# Design review: a minibinder against a Thermococcus KaiC-like protein

The surface this binder covers on its target, a KaiC-like domain-containing protein from Thermococcus, takes in an N-terminal helix, the loop after it, and a loop and strand near the C-terminus. It offers hydrophobic side chains, charged groups and exposed backbone. All structures and outcomes here come from computation, not experiment.

Target sequence: MLSTERVYEYLDSVFFGDVILVENESPYGTALMTHLIAEYGRKRGVPVYVDDILDSLHVVREHLRFLGIDEDFSGVSVIKTGGVKSIGNVVARIGIESDAARYLNQHREALKEAAPGERYIHITLGIERLFAFFESKREFYMMTGAIKERLGDESHVSFYILNKSVVSALRTNPIPELEEIATTVVRIRLRNKRHALVFAKGPTLRIVDGDMIAYLDGSAR

Starting binder, 88 residues: NKEDQRERGSGRLTPDPERGIAVYRITLIGGSAKALREKLAAIVKFQSSFAINYKGEEYDLTLLSAKAKVRDEPDYVVLNATLTYKMS

A model of the two together, with the target as the first chain:
Amino acid sequence: MLSTERVYEYLDSVFFGDVILVENESPYGTALMTHLIAEYGRKRGVPVYVDDILDSLHVVREHLRFLGIDEDFSGVSVIKTGGVKSIGNVVARIGIESDAARYLNQHREALKEAAPGERYIHITLGIERLFAFFESKREFYMMTGAIKERLGDESHVSFYILNKSVVSALRTNPIPELEEIATTVVRIRLRNKRHALVFAKGPTLRIVDGDMIAYLDGSAR
Amino acid sequence: NKEDQRERGSGRLTPDPERGIAVYRITLIGGSAKALREKLAAIVKFQSSFAINYKGEEYDLTLLSAKAKVRDEPDYVVLNATLTYKMS
Repeated sequence: MLSTERVYEYLDSVFFGDVILVENESPYGTALMTHLIAEYGRKRGVPVYVDDILDSLHVVREHLRFLGIDEDFSGVSVIKTGGVKSIGNVVARIGIESDAARYLNQHREALKEAAPGERYIHITLGIERLFAFFESKREFYMMTGAIKERLGDESHVSFYILNKSVVSALRTNPIPELEEIATTVVRIRLRNKRHALVFAKGPTLRIVDGDMIAYLDGSAR
Repeated sequence: NKEDQRERGSGRLTPDPERGIAVYRITLIGGSAKALREKLAAIVKFQSSFAINYKGEEYDLTLLSAKAKVRDEPDYVVLNATLTYKMS
């Protein structure tokens, strides 16, 4: 189980305008991290917006229920791309049957219309599904271009949470390009039966010839 | 406007296992010394005790000391901090 305190300490340290790539390698890391960020937003009074791609947020909620965590994402604004399961405060719905340019334009307009008048936390769940759906080189660069547009925008900090094994199995693996764009690259791992955040890249977390490891089990020891 | 300066930071940890210490140097830039000290406090809290994987070995780092100096420039504020860690 991820420690609430340790994740909150990390989130207090991030900068708006950053793009944070979260590469999940653990069975429930995506669900737990999504829950903890939503809780952080509630506790700190920071709006949270979730891009829910192809019912990824439904999967997150069902995994949390299996773990005994009662999270309904009330108060979280949701932009749905495809899927059928509505969770949280759905503020926009976008289809993905059109080409990538049309999808990205619709998404841009939906976010502009729905964005709060204050700084917010953005979470994207299931982006690996879009990379699987939009397979051409042109579509790949359009998708990564949309992520670049968020970098440096101080109205928000963006978390892209993806399953590393799913992404690595794609025809075109987006990880190298996403790691180049992101200001922070963090991997959620199980190490010695403990959840850990392993930071491979970060402006204030950089180590010469190494990685920073923050264990999340709630015990400082 | 100085108060509108975007908060940004950078840092680098340099481990020295032969000496059993690591030194972390952080630079924060923004518009307010108070705001930068608060940001540094958040960074230090998260980074007071952690592990590193360095050249194939895992070390536990525990904060020994933290020093910071603020430089109040005309158009921005700079905070430079040095954090020293015990490696074990």

Each candidate makes two swaps in the incumbent, the best design so far.

Candidate 1. Gly11→Ala changes a strand residue whose backbone bonds to target Pro203, and Tyr24→Phe removes a hydroxyl bonded to the backbone of target Thr204 and Leu205. With these swaps, the binder is predicted to bind much as before, so the start remains the incumbent. Ala11 keeps its bond and touches Thr204, while Phe24 rests against Thr204 and Leu205. Added packing may offset the lost hydrogen bonds.

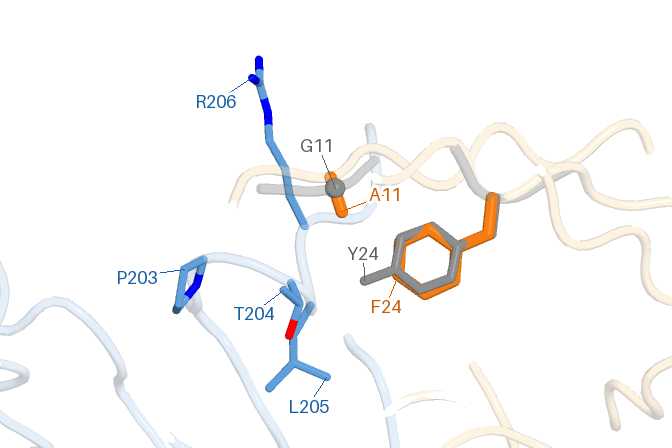
Gly11→Ala and Tyr24→Phe by target Pro203 to Arg206, with old side chains gray, new ones orange and target residues blue. These views use one predicted model apiece and draw its polar contacts as dashes; the text goes by what most predictions agree on, which may be fewer bonds.

Candidate 2. Arg6→Ser replaces a loop residue salt-bridged to target Glu154, and Gly11→Tyr puts a ring at the backbone link to target Pro203. Predicted binding is far looser than the incumbent's. Ser6 hydrogen-bonds to Glu154 and Tyr11 lies against target Pro203 and Thr204, but binder Leu13 and Ile52 leave target Ile207, and binder Lys55 loses target Asp209. The bulky ring may push the binder out of position.

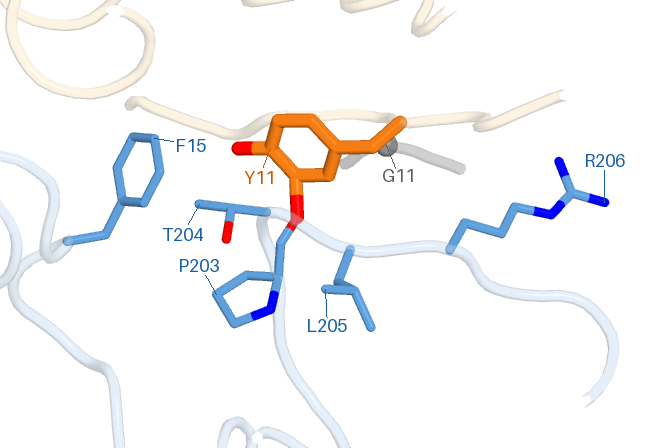
Gly11→Tyr beside target Phe15, Pro203 and Thr204.

Candidate 3. Glu7→Met alters a loop residue lying against target Phe15, and Phe50→Val shrinks a strand residue on target Met212. Modelled binding goes up, and this becomes the incumbent. Both contacts persist, Val50 also reaches target Ala214, and binder Ser10 and Gly11 gain hydrogen bonds to target Arg206. Methionine plausibly suits an aromatic neighbour better than a carboxylate does, though neither swap is tested alone.

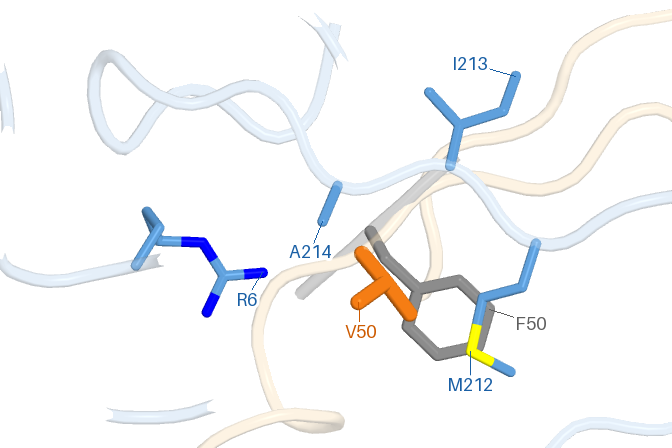
Phe50→Val beside target Met212, Ile213 and Ala214.

Candidate 4. Gly9→Ala adds a methyl where the first strand only grazes target Phe15, Pro203 and Thr204, while Tyr24→Asn shortens a residue that touches and bonds to Thr204. I read the prediction as a gain for binding, and both swaps carry forward. Ala9 and binder Ile43 now contact Phe15, Asn24 keeps the bond, and binder Gln47 gains bonds to Thr204, although the recent bonds to target Arg206 go. A closer fit around Phe15 and Thr204 may explain the pair's gain.

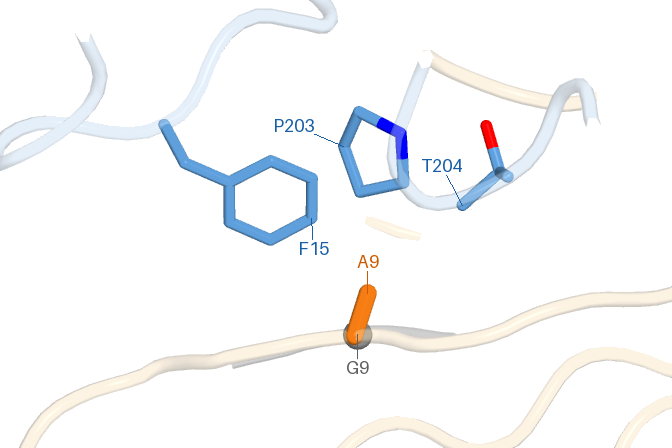
Gly9→Ala near target Phe15, Pro203 and Thr204.

Candidate 5. Leu28→Ser makes a strand residue touching target Phe15 small and polar, and Asn53→Ala trims one whose backbone pairs with target Asp211. The computed interface is about equal to that of the incumbent, which stays. Ser28 has no lasting contact, while Ala53 keeps the pairing. The leucine contact seems dispensable, and a backbone bond need not depend on its side chain.

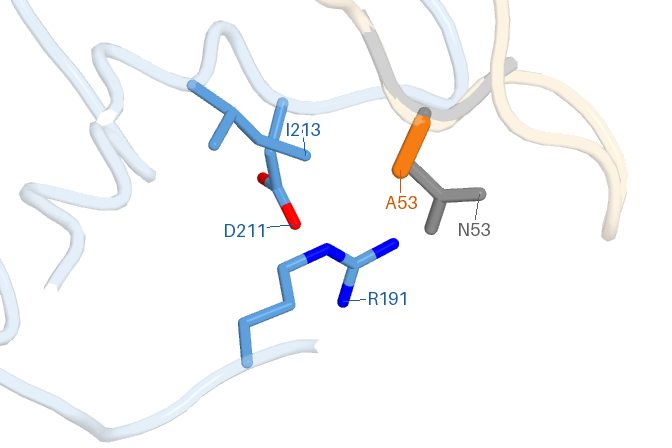
Asn53→Ala near target Arg191, Asp211 and Ile213.

Candidate 6. Phe46→Tyr adds a hydroxyl to a helix residue nestled among target Arg6, Glu9, Tyr10, Phe199 and Ala214, and Val50→Arg puts a charge against target Met212. With these swaps, the binder is expected to bind far less avidly. Tyr46 gains Met212 but loses Ala214 and target Arg6, including a hydrogen bond from its own backbone. Arg50 sits near that same arginine, so charge repulsion and a poorly accommodated hydroxyl could both contribute.

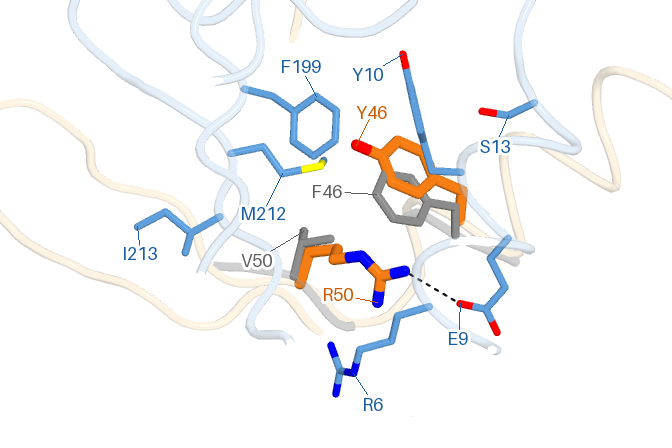
Phe46→Tyr and Val50→Arg among target Arg6, Tyr10, Phe199 and Met212.

Candidate 7. Ile43→Tyr enlarges a helix residue touching target Phe15, and Phe46→Glu puts an acid into the pocket lined by target Glu9, Tyr10 and Phe199. The prediction is a far looser binder than the incumbent. No reliable bound arrangement emerges, so new contacts cannot be read. Losing the ring and placing a negative charge near Glu9 are plausible causes, as is crowding by Tyr43.

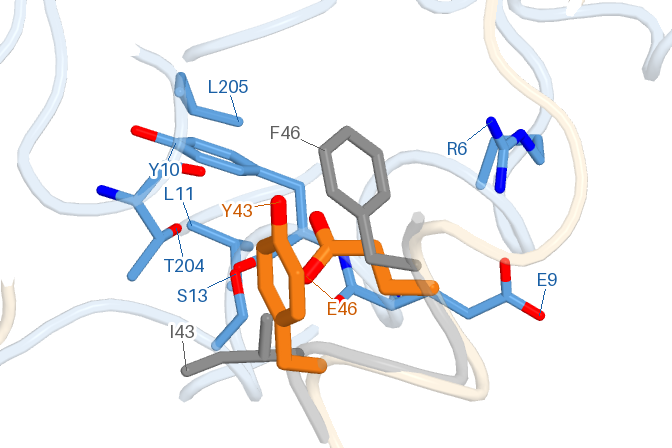
Ile43→Tyr and Phe46→Glu, laid onto the earlier design's pose, near target Glu9, Tyr10, Ser13 and Thr204.

Candidate 8. Arg12→Ile replaces a strand residue that only brushes target Arg206, and Val50→Phe restores the original ring against target Met212. Modelled binding is flat, leaving the incumbent in place. Ile12 stays peripheral, and Phe50 adds target Leu205 while binder Gln47 loses Met212 and a bond to target Thr204. These changes may cancel, which cautions against crediting valine alone for candidate 3.

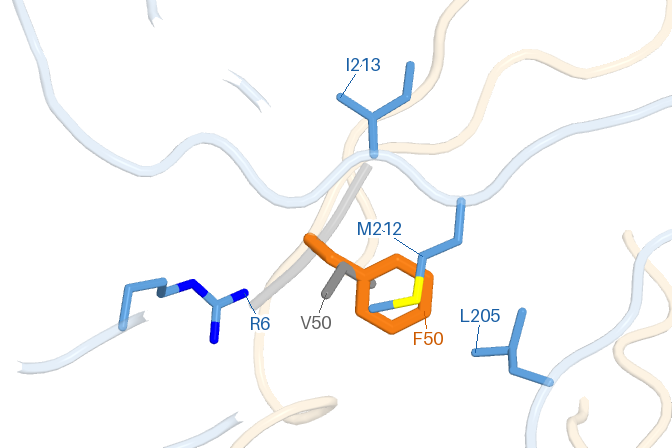
Val50→Phe beside target Leu205 and Met212.

Candidate 9. Arg6→Leu removes a positive charge lying against target Glu154, and Ile26→Tyr enlarges a strand residue touching target Thr204. As I see it, the pair is a predicted loss for binding. Both contacts survive and binder Arg12 gains target Val208, so the contacts do not explain the drop. Leucine may suit the acidic neighbour poorly, or tyrosine may fit awkwardly.

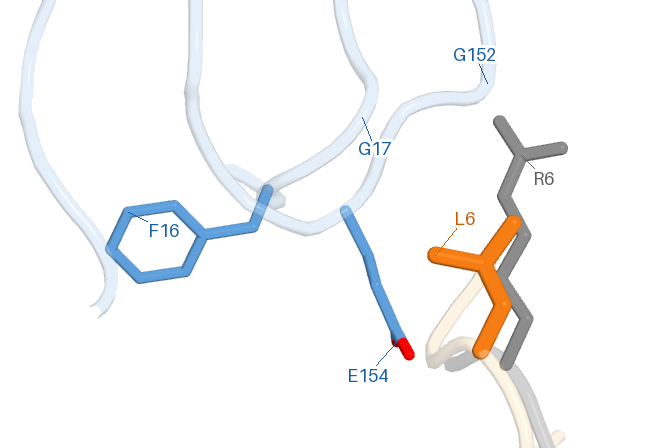
Arg6→Leu near target Gly152 and Glu154.

Candidate 10. Asn24→Gln lengthens the side chain bonded to target Thr204, and Ala51→Leu enlarges a strand residue that pairs with target Ile213 and touches target Tyr215. The computed interface is worse than the incumbent's. Both bonds remain and Leu51 adds packing against target Ile213 and Arg221, but binder Gln47 loses its hold on target Thr204 and Leu205. Either larger side chain could be shifting the fit at that loop.

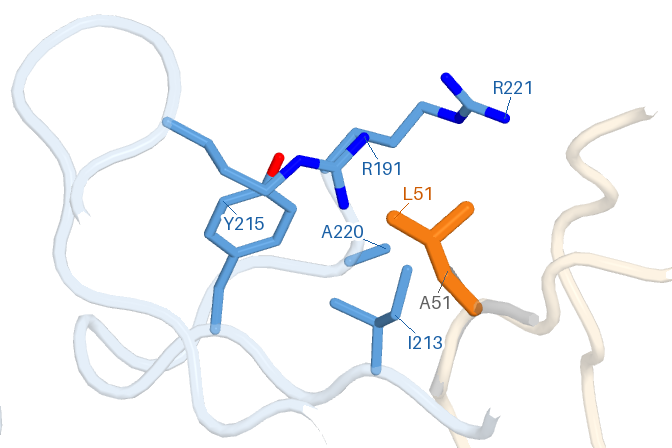
Ala51→Leu beside target Ile213, Tyr215 and Arg221.

Candidate 11. Arg12→Trp places a large ring where the binder skims target Arg206, and Asn24→Ser shortens the residue bonded to target Thr204. With these swaps, the binder is predicted to bind about as before, and neither is kept. Trp12 lies against target Arg206 and Val208, while Ser24 makes no consistent contact. The new packing may compensate for the missing bond, or both may matter little.

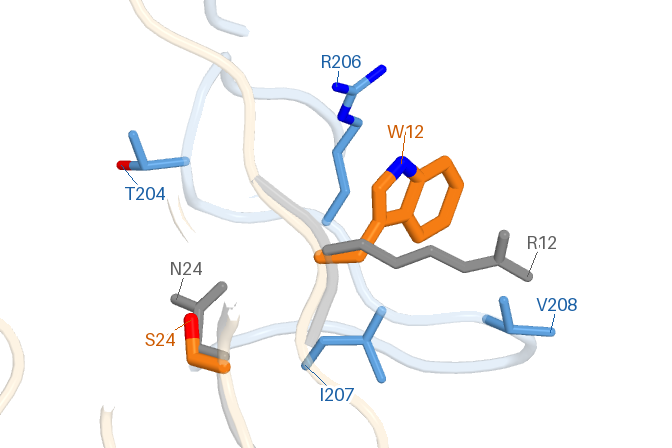
Arg12→Trp and Asn24→Ser near target Thr204, Arg206 and Val208.

Candidate 12. Ser10→Asn changes a strand residue in marginal contact with target Pro203, and Asn53→Lys adds a charge at the backbone pairing with target Asp211. Predicted binding is on par with the incumbent, which stands. Asn10 hydrogen-bonds to target Arg206, and Lys53 preserves the pairing. As with alanine, position 53 appears to work through its backbone.

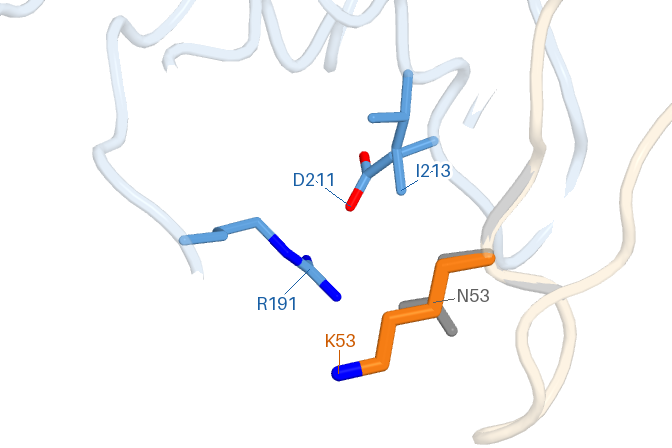
Asn53→Lys near target Arg191, Asp211 and Ile213.

Candidate 13. Arg6→Gln neutralizes the residue against target Glu154, and Ile52→Val trims a strand residue touching target Ile207. Modelled binding is level, so the incumbent is unchanged. Both contacts hold, and Gln6 adds a bond to the backbone of target Gly152. A positive charge at binder position 6 seems unnecessary, and valine appears large enough to reach Ile207.

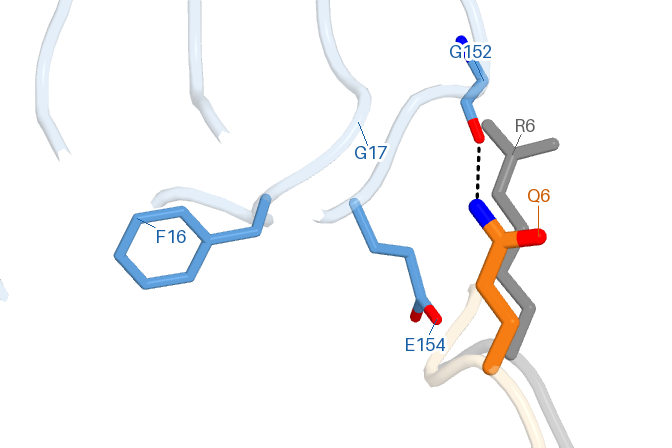
Arg6→Gln near target Gly152 and Glu154.

Candidate 14. Arg6→Tyr puts a ring by target Glu154, and Phe46→His brings a smaller, more polar ring to the pocket at target Tyr10 and Phe199. To my eye, the prediction marks a loss for binding. Tyr6 retains Glu154. His46 keeps target Glu9, Tyr10 and Phe199 but loses target Arg6 and Ala214. Incomplete filling of the pocket is a likely cause, though Tyr6 may share in the effect.

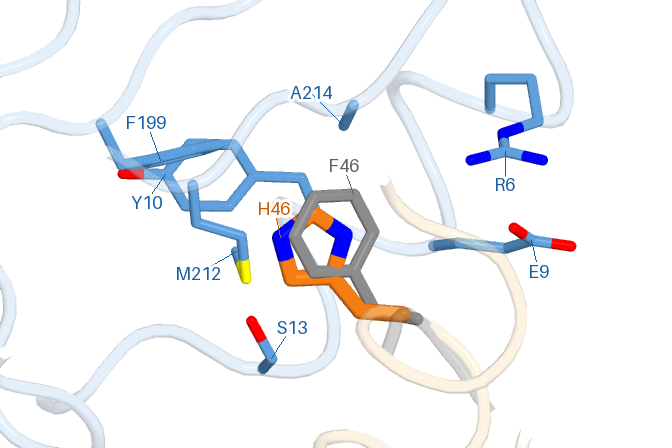
Phe46→His among target Arg6, Tyr10, Phe199 and Ala214.

Candidate 15. Lys39→Trp replaces a helix residue that bonds to the backbone of target Asp12 and Val14 and touches target Ser13 and Phe15. Phe46→Arg replaces the ring seated among target Arg6, Tyr10 and Phe199. The computed interface is far worse than the incumbent's, and the binder finds no dependable placement. Tryptophan probably cannot reproduce lysine's bonds, and arginine would bring charge into a largely hydrophobic pocket.

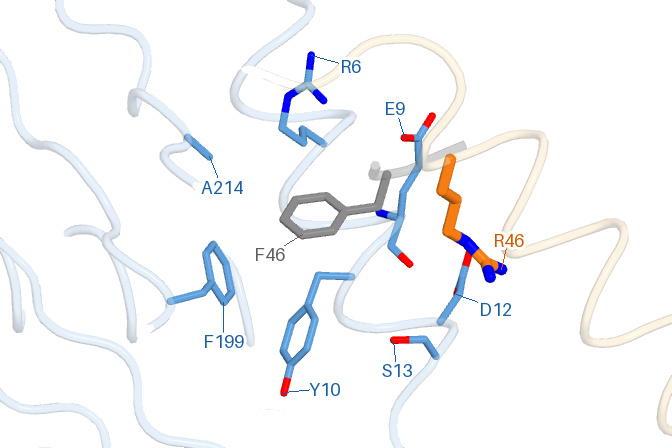
Phe46→Arg near target Arg6, Glu9, Tyr10 and Phe199.

Candidate 16. Lys39→Val removes the amine bonded to target Asp12 and Val14, and Val50→Trp greatly enlarges the residue on target Met212. With these swaps, the binder is expected to bind far less avidly. Val39 retains only target Phe15, which binder Leu28 and Ile43 no longer reach, while Trp50 touches target Leu205 and Met212. The lost bonds may unseat the helix, and tryptophan's bulk could add to that.

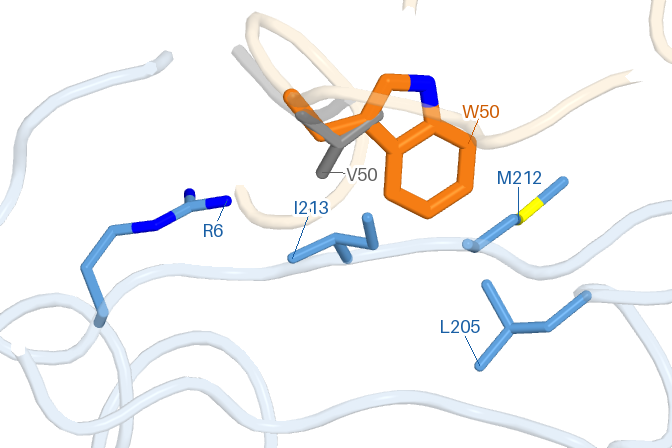
Val50→Trp beside target Leu205 and Met212.

Candidate 17. Ile43→Leu reshapes the helix residue on target Phe15, and Ala51→Val adds branching beside target Ile213 and Tyr215. Predicted binding is looser than the incumbent's. Leu43 adds target Ser13 and Thr204, and Val51 packs against Ile213, but binder Gln47 and Glu58 each lose a hydrogen bond, to Thr204 and Tyr215 respectively. As in candidate 10, bulk at position 51 may cost polar contacts, although its effect is not isolated.

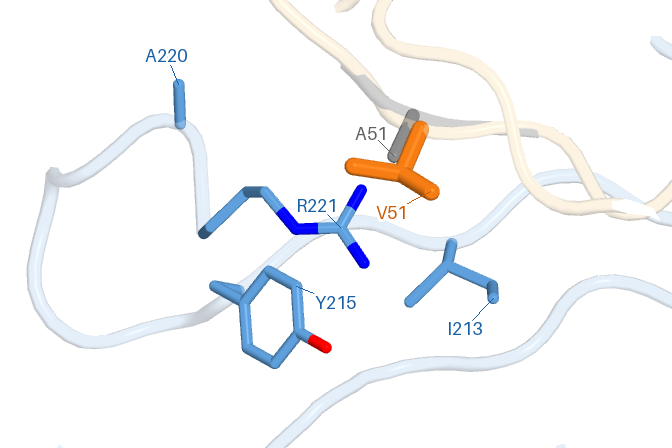
Ala51→Val beside target Ile213, Tyr215 and Arg221.

The best design overall is candidate 4, which carries Glu7→Met, Gly9→Ala, Tyr24→Asn and Phe50→Val. It is predicted to bind better than the start, and its interface is modelled with confidence.

Final sequence: NKEDQRMRASGRLTPDPERGIAVNRITLIGGSAKALREKLAAIVKFQSSVAINYKGEEYDLTLLSAKAKVRDEPDYVVLNATLTYKMS

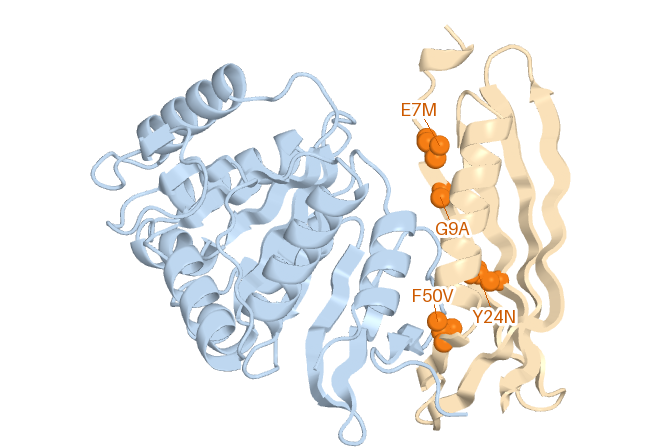
The final complex, with the target pale blue, the binder pale orange and side chains that differ from the start as orange spheres.

Because swaps always come in pairs, preferences at single positions are inferences. On the binder's helix, the predictions favor phenylalanine at 46, filling the pocket by target Tyr10 and Phe199, and lysine at 39, bonding to the backbone of target Asp12 and Val14. Every candidate that replaces either fares worse. They also favor nonpolar Met7 and Ala9 against target Phe15, with polar Asn24 and Gln47 at target Thr204.

Along the binder's strands, the favored design makes backbone bonds from positions 11 and 13 to target Pro203 and Arg206, and from 51, 53 and neighbouring loop position 55 to target Ile213, Asp211 and Asp209. Aliphatic side chains at 13 and 52 cover target Ile207, and valine or phenylalanine at 50 covers target Met212. Binder positions 10, 12, 28 and 53 appear tolerant. The predictions argue against charged or polar replacements at 46, arginine or tryptophan at 50, a large ring at 11, and side chains larger than alanine at 51, even where these add contacts.